# Side-chain requirements for a nanobody against a phosphoribosyltransferase domain-containing protein

A surface that mixes exposed backbone, charged groups and hydrophobic side chains poses a problem of compensation: a binder must replace the hydrogen bonds of the water it displaces while fitting closely against the nonpolar parts. The site examined here, formed by strands, loops and helices of an Oscillospiraceae phosphoribosyltransferase domain-containing protein, was such a surface. All structures and binding effects described below were computed, and none was measured.

Target sequence: MLLPAPGRGGSGMKFLRRLLRSFYPARCPYCGKVTTPFEEGCKNCVSQNPGQSEAFWIYHPYWGNDNIELICCSAWPYWDKPKAAVLRFKFHGRREYAESFGLSMARSVKENFSSAAFDLVCEIPLTKRRRRERGFDQARLLAKELARGLKLPYVSALEKPKGNRIQHELSFAERWENVKGVYRLKRKIDVRGKTVLLCDDIVTSGATMWEAGRVLLQHGAKAVYGVSLCRAKKWETEG

Starting nanobody sequence: QVQLQESGGGLVQAGGSLRLSCAASGNTFSRGRMGWYRQAPGKEREFVAAISYTGYAKYADSVKGRFTISRDNAKNTVYLQMNSLKPEDTAVYYCASGRNKYWGQGTQVTVSS

Here is the predicted structure of the unmutated complex.
């Protein structure tokens, strides 16, 4: 029998949170062993993960003049242990990895964007259908953990009102066509003059990040930066 | 026709400073990155600095802390402030846009010891 303690004058929610935390210890996303909370993972796994990428440009390869370019960083390459960990998070319900992933992305942002001052963190949204299919909103959870790690406000600024084709099934050119117009700013959100940090789990071609960034800039954002946990495959050098 | 025009080069003693400017004309000033490259005699052209439309800058390791890139989007102009110049900074400096599709004619920077 587990009952709230006598004299619960105002701390019932805190007690429940502490109780839940006691039953769900931090685990390394890479090896699964219990680890120190508030870390990217156990030191052995983190030290053996593949090297970190420098910040990289995302641009639309087929956009005409007046193209925008976003600067983005990622905590890990999409390979080996980081790849496996993010797949477990997305498809096997490993929600507990979000804190570690948030810290990894926060480290990457601090290392690559140390002179930037961000006003908010925003996720690349899923459709309602995709959220139902997965049973949780991993994009939102990652962005919340990133925002906490950076001590920034989290704002769910964008929506994806209708679905499109799955990006990883598409050719390079198709990925860029597939994202046209899929995001919009939520009605009551004002990003004018704001520096926004966009958060996603995996960046490949950069099409989704680019389109989301374009919408924010179109609505008056001062600047948009990107961060992801993983970066897959080189699509373009900075040249 | 797309045109980029550099200016501000010249002769300066080691430890000195110069400020380069690159004015874009026509439809060359984009919301994409603008950059500076340099080429010393007998060497390949190398990256110096780039800046996004919103002001994020990247630098080659050899110039970090000494050079500052900036842009004025209203004036269609990008700048390179070069401080603590060294003889190895001697080169023709080129402005680039359009992901290195468009280049200026270059401006000579010479740093004497």
């Amino acid at each position: 029998m587990l009952l709230p303690a006598p004299g619960r004058g105002g701390s019932g929610m805190k007690f429940l949170r502490r109780l839940l935390r006691s039953f769900y210890p931090a685990r390394c996303p890479y090896c699964g062993k219990v680890t120190t909370p508030f870390e990217e993972g156990c030191k052995n796994c983190v030290s053996q993960n593949p090297g970190q990428s420098e910040a990289f440009w995302i641009y639309h390869p087929y956009w005409g003049n007046d193209n925008i370019e976003l600067i983005c960083c990622s905590a890990w390459p999409y390979w080996d242990k980081p790849k496996a960990a993010v797949l477990r998070f997305k498809f096997h319900g490993r929600r507990e990895y979000a804190e570690s992933f948030g810290l990894s992305m926060a480290r990457s942002v601090k290392e690559n964007f140390s002179s930037a001052a961000f006003d908010l963190v925003c996720e690349i949204p899923l459709t309602k259908r995709r959220r139902r299919e997965r049973g949780f909103d991993q994009a939102r959870l990652l962005a919340k953990e990133l925002a906490r790690g950076l001590k920034l406000p989290y704002v769910s600024a964008l929506e994806k009102p209708k679905g499109n084709r799955i990006q990883h099934e598409l050719s390079f050119a198709e990925r860029w066509e597939n994202v046209k117009g899929v995001y919009r700013l939520k009605r009551k959100i004002d990003v004018r003059g704001k520096t926004v940090l966009l958060c996603d789990d995996i960046v490949t071609s950069g099409a989704t990040m680019w389109e989301a960034g374009r919408v924010l800039l179109q609505h008056g954002a001062k600047a948009v930066y990107g961060v992801s946990l993983c970066r897959a495959k080189k699509w373009e050098t900075e040249g | 026709q797309v045109q980029l025009q550099e200016s501000g080069g010249g002769l300066v003693q080691a430890g000195g400073s110069l400020r380069l400017s690159c004015a874009a004309s026509g439809n060359t000033f984009s919301r994409g990155r603008m950059g500076w490259y340099r080429q010393a005699p007998g060497k390949e052209r190398e990256f110096v600095a780039a800046i996004s439309y919103t002001g994020y800058a990247k630098y080659a390791d050899s110039v970090k802390g000494r050079f500052t890139i900036s842009r004025d989007n209203a004036k269609n102009t990008v700048y390179l402030q070069m401080n603590s110049l060294k003889p190895e900074d001697t080169a023709v400096y080129y402005c680039a846009s359009g992901r290195n599709k468009y280049w200026g004619q270059g401006t000579q920077v010479t740093v004497s010891s």

Residues are numbered sequentially along each chain, without an antibody numbering scheme. Every change was made in the binder, and each design was compared with its parent, the best design up to that point.

## 1. K101E

This change reversed a charge in CDR3, where K101 had no persistent contact with the target. The K101E variant looked, in prediction, like a worse binder than the parent and was dropped. It could not be placed reliably on the target. The contacts did not explain this, although repulsion from acidic target residues such as D66 and E69 was conceivable.

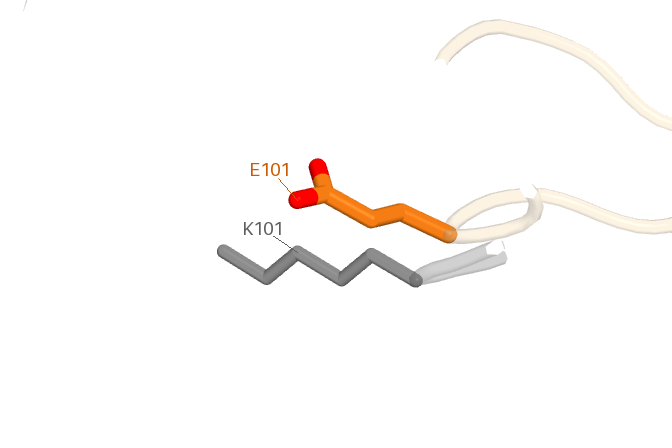
K101E, with the old side chain in gray and the new in orange; target residues, blue in these close-ups, are too distant to appear here. Only one of the repeated predictions is pictured each time, with dashes for its possible hydrogen bonds; the discussion ignores those that don't recur across predictions.

## 2. S52T

In CDR2, S52 lay against target W57. When the binder was modified through S52T, its predicted affinity fell, and serine was kept. No dependable pose emerged. Threonine adds a methyl group close to the backbone, which may have crowded the indole ring.

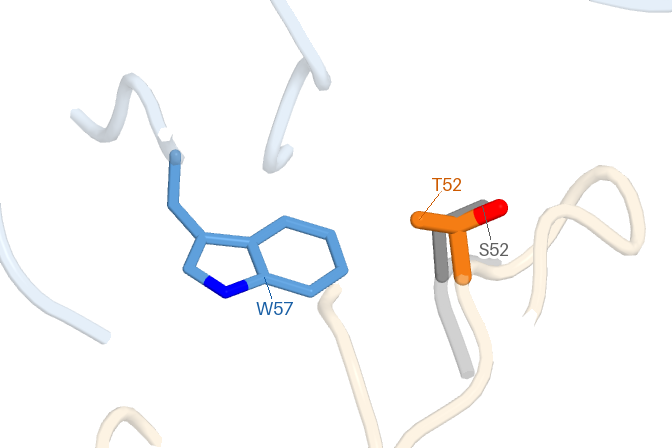
S52T beside target W57.

## 3. G32S

G32, in CDR1, formed a backbone-to-backbone hydrogen bond with target N67. For the G32S variant, modelled binding deteriorated, so the parent stood. Its position on the target was uncertain. A small polar side chain may have disturbed the backbone pairing without offering useful packing in return.

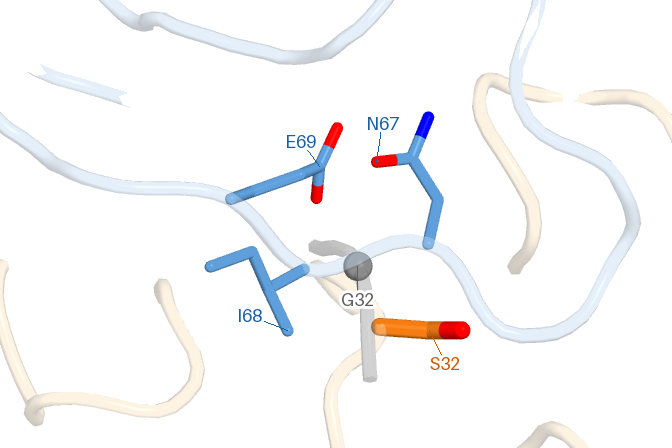
G32S with target N67, I68 and E69.

## 4. N27H+T54W+K58V

N27 in CDR1 grazed target N65. In CDR2, T54 rested on target A223, while K58 lay against target W57 and hydrogen-bonded to the backbone of target A55. The combination was predicted to be unfavorable and was discarded, having given no trustworthy complex. Valine cannot supply the lysine's hydrogen bond, and tryptophan may have been too bulky, but no single change could be blamed.

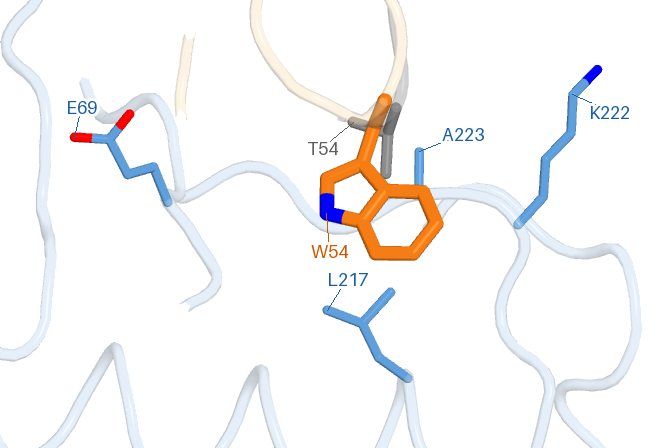
T54W near target E69, L217, K222 and A223.

## 5. K58R

Here K58, with its contacts to target A55 and W57, was exchanged alone for another basic residue. The K58R variant appeared in the model to be a poorer binder, and lysine was retained. No convincing pose was found. Charge alone was apparently insufficient, and lysine's reach and compact amine may have suited the backbone contact better than a broad guanidinium group.

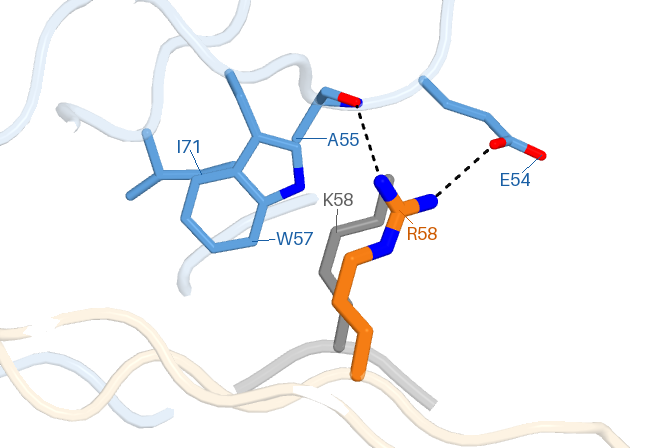
K58R with target E54, A55, W57 and I71.

## 6. R33I+S52Q+Y56L

R33 in CDR1 formed a salt bridge and a backbone hydrogen bond with target E69, and packed against it and target W57 and E238. In CDR2, S52 also met W57, and Y56 covered target I71, F113 and Y225. With these three changes, computed affinity declined and the parent remained. The binding geometry was unresolved. Loss of the ion pair, added bulk beside W57 and loss of an aromatic ring were all plausible but inseparable causes.

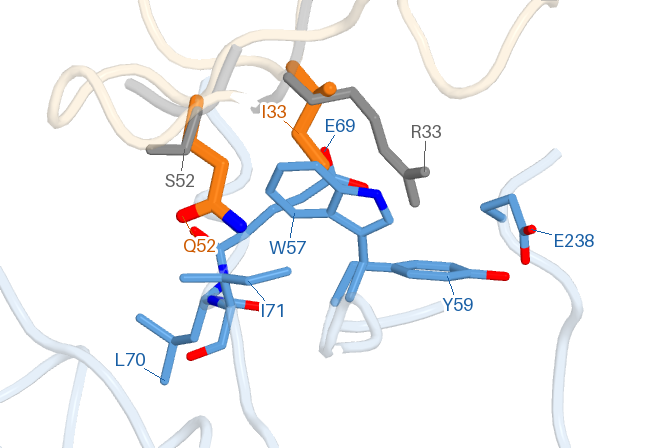
R33I and S52Q, overlaid on the parent's pose, with target W57, Y59 and E69.

## 7. R99Y

R99, in CDR3, leaned on target Y59. For the R99Y variant, binding was expected to weaken, and the change was not adopted. The model gave no secure placement. Although two tyrosines can stack, a rigid ring may have been hard to accommodate where a flexible chain had lain.

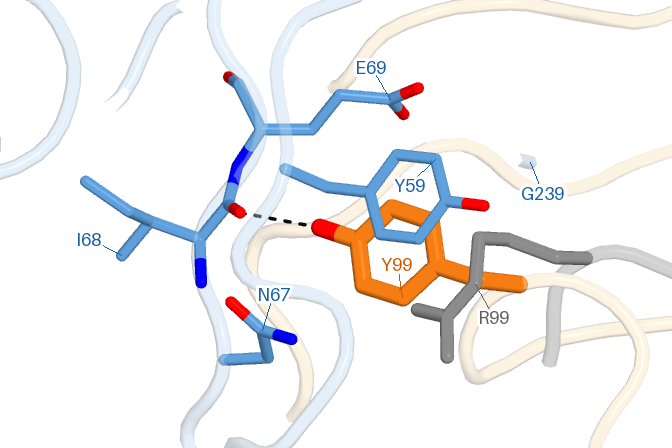
R99Y with target Y59, N67, I68 and E69.

## 8. R31Y+G32V+G98A

R31 in CDR1 made a salt bridge with target D66, packed against target I68 and paired its backbone with target N67 and E69. G32 also bonded to the N67 backbone, whereas G98 in CDR3 had no lasting contact. This combination was predicted to be favorable and became the parent.

Y31 gave up the D66 and N67 bonds, kept the E69 backbone bond, and packed against both I68 and target L217. V32 only brushed N67 and E69, and A98 remained without steady contact. In CDR2, Y53 now lay on target A223 and hydrogen-bonded to the backbone of target V224, while T54 gained a hydrogen bond to target Y225.

Covering hydrophobic surface may have been worth more than an exposed ion pair, though no change could be credited individually. Position 32 evidently did not require glycine in this setting.

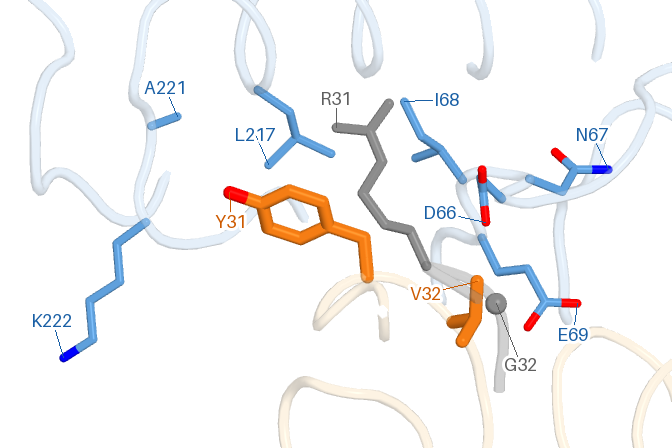
R31Y and G32V with target D66, N67, I68, E69 and L217.

## 9. R33H

In the parent, R33 still lay against target W57 and held target E69 through a salt bridge and a backbone hydrogen bond. The R33H variant was predicted to be a worse binder and was set aside. It lacked a reliable pose. Histidine, like the isoleucine tried earlier, is shorter than arginine, and it is mostly neutral, so it probably could not sustain the ion pair.

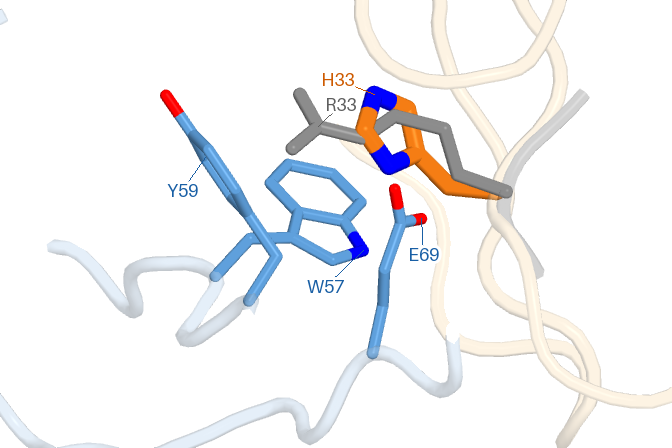
R33H with target W57, Y59 and E69.

## 10. R99N

R99 now packed against target E69 as well as Y59. When R99N was introduced, predicted affinity rose, and the design was carried forward. N99 kept only the Y59 contact. Elsewhere, V32 settled against target I68, and K101 lost a hydrogen bond it had acquired with target N65. A compact amide may have fitted beside Y59 more easily than arginine or tyrosine, although the contacts offered only a partial explanation.

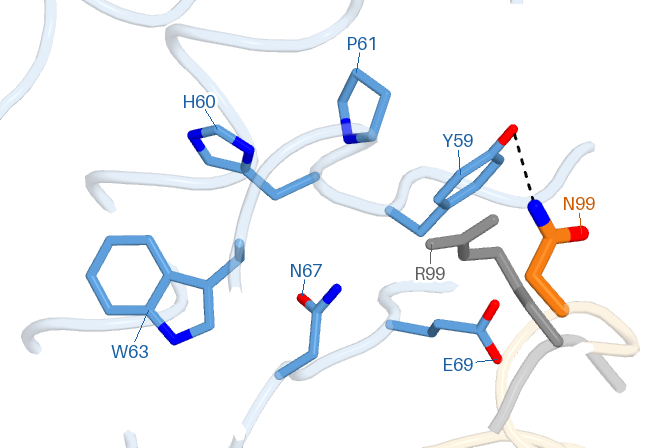
R99N with target Y59, H60, W63, N67 and E69.

## 11. T54K

T54 packed against target A223 and Y225 and hydrogen-bonded to the latter. For the T54K variant, computed binding deteriorated sharply, leaving the parent in place. No credible complex was obtained. Lysine probably forfeited the short-range hydrogen bond and brought positive charge near target K194 and K222. Like the earlier tryptophan, it may also have been too large.

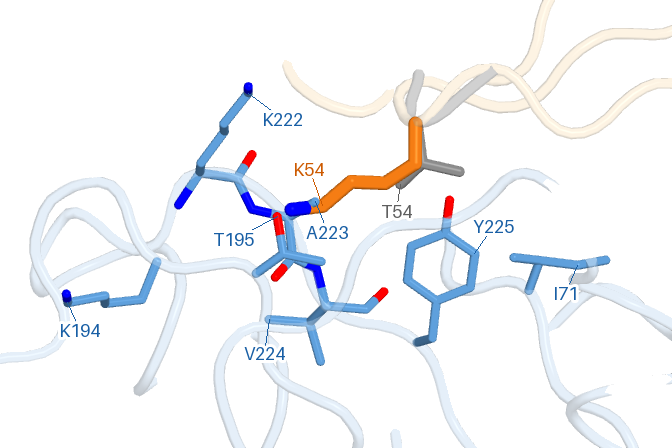
T54K, overlaid on the parent's pose, with target K194, K222, A223 and Y225.

## 12. Y53F+A98M+N99S

Y53 lay against target L217 and A223 and bonded to the backbone of target V224. A98 had no stable contact, and N99 touched target Y59. The prediction for this set was strongly unfavorable, and it was rejected. Its pose was indeterminate. Phenylalanine lacks the hydroxyl that presumably reached V224, but the larger residue at 98 or the smaller one at 99 could also have been responsible.

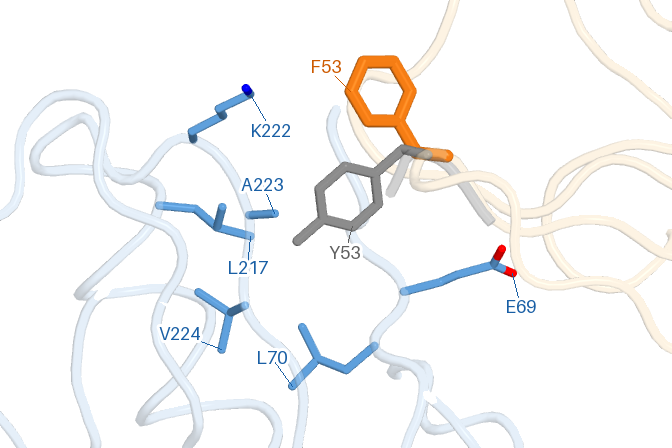
Y53F with target L217, A223 and V224.

## 13. Y31K+Y53F+Y56V

Y31 covered target I68 and L217 and paired with the backbone of target E69, while Y53 contacted target L217, A223 and V224. Y56 spanned target A55, W57, I71 and F113. The variant looked like a far worse binder in the model and was abandoned. It could not be positioned with confidence. Removing two rings and the hydroxyl of a third probably cost both packing and hydrogen bonding, in unknown proportions.

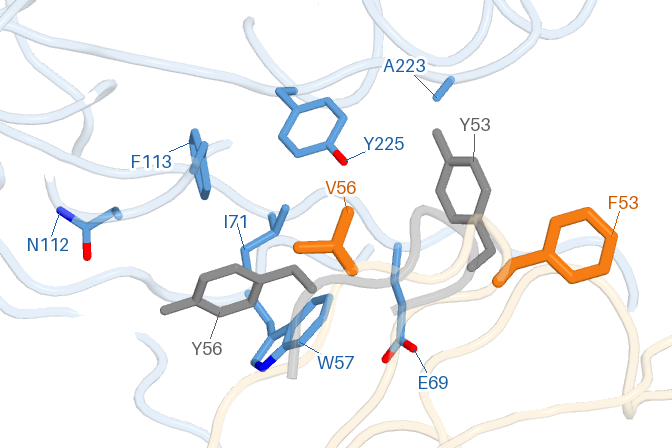
Y56V and Y53F with target W57, I71, F113, A223 and Y225.

## 14. S52G

S52 still rested against target W57. With the binder modified through S52G, predicted affinity rose substantially, and the change was kept. G52 only skimmed W57. N99 gained a backbone hydrogen bond to target E69, while V32 lost its packing against target I68. Removing the side chain may have relieved crowding at the indole and let the binder settle, consistent with the poorer predictions for the designs carrying threonine or glutamine here.

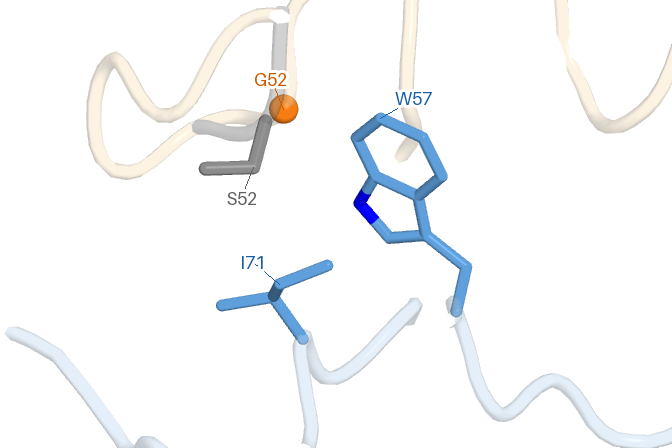
S52G with target W57 and I71.

## What the target asked of a binder

The best design overall was design 14, carrying R31Y+G32V+S52G+G98A+R99N. It was predicted to bind far better than the starting nanobody, with a confidently modelled interface.

Final sequence: QVQLQESGGGLVQAGGSLRLSCAASGNTFSYVRMGWYRQAPGKEREFVAAIGYTGYAKYADSVKGRFTISRDNAKNTVYLQMNSLKPEDTAVYYCASANNKYWGQGTQVTVSS

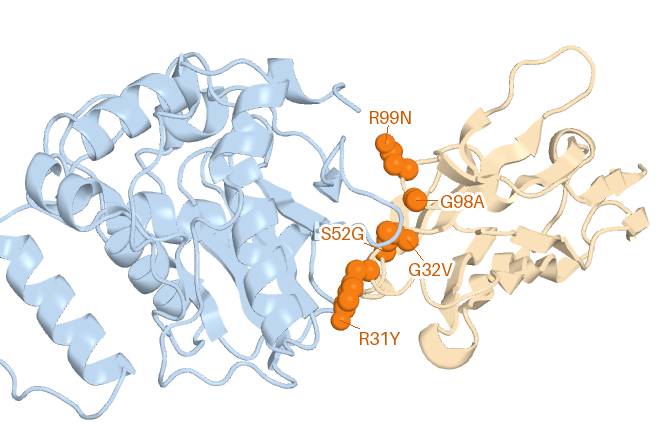
The final complex, with the target in pale blue, the binder in pale orange and the side chains that differ from the start as orange spheres.

The predictions favored aromatic cover for the target's hydrophobic patches: binder Y31 on I68 and L217, Y53 on L217 and A223, and Y56 on A55, W57, I71 and F113. These tyrosines were only ever changed in combination, so their individual importance remained uncertain. Target W57 appeared to need room, with glycine preferred at binder position 52 and with binder A50, R33 and K58 also lying against it.

The favored polar groups had specific partners. Binder R33 formed a salt bridge with target E69, K58 and Y53 bonded to the backbone of target A55 and V224 respectively, and T54 bonded to target Y225. Binder N99 hydrogen-bonded to target Y59 and, like Y31, made a backbone bond with E69, while K101 and Y102 reached target N65.

The predictions argued against added bulk at binder position 52, long or basic residues at 54, serine at 32, tyrosine at 99 and glutamate at 101. They also disfavored replacing R33 or K58, even when, as in K58R, the charge was preserved.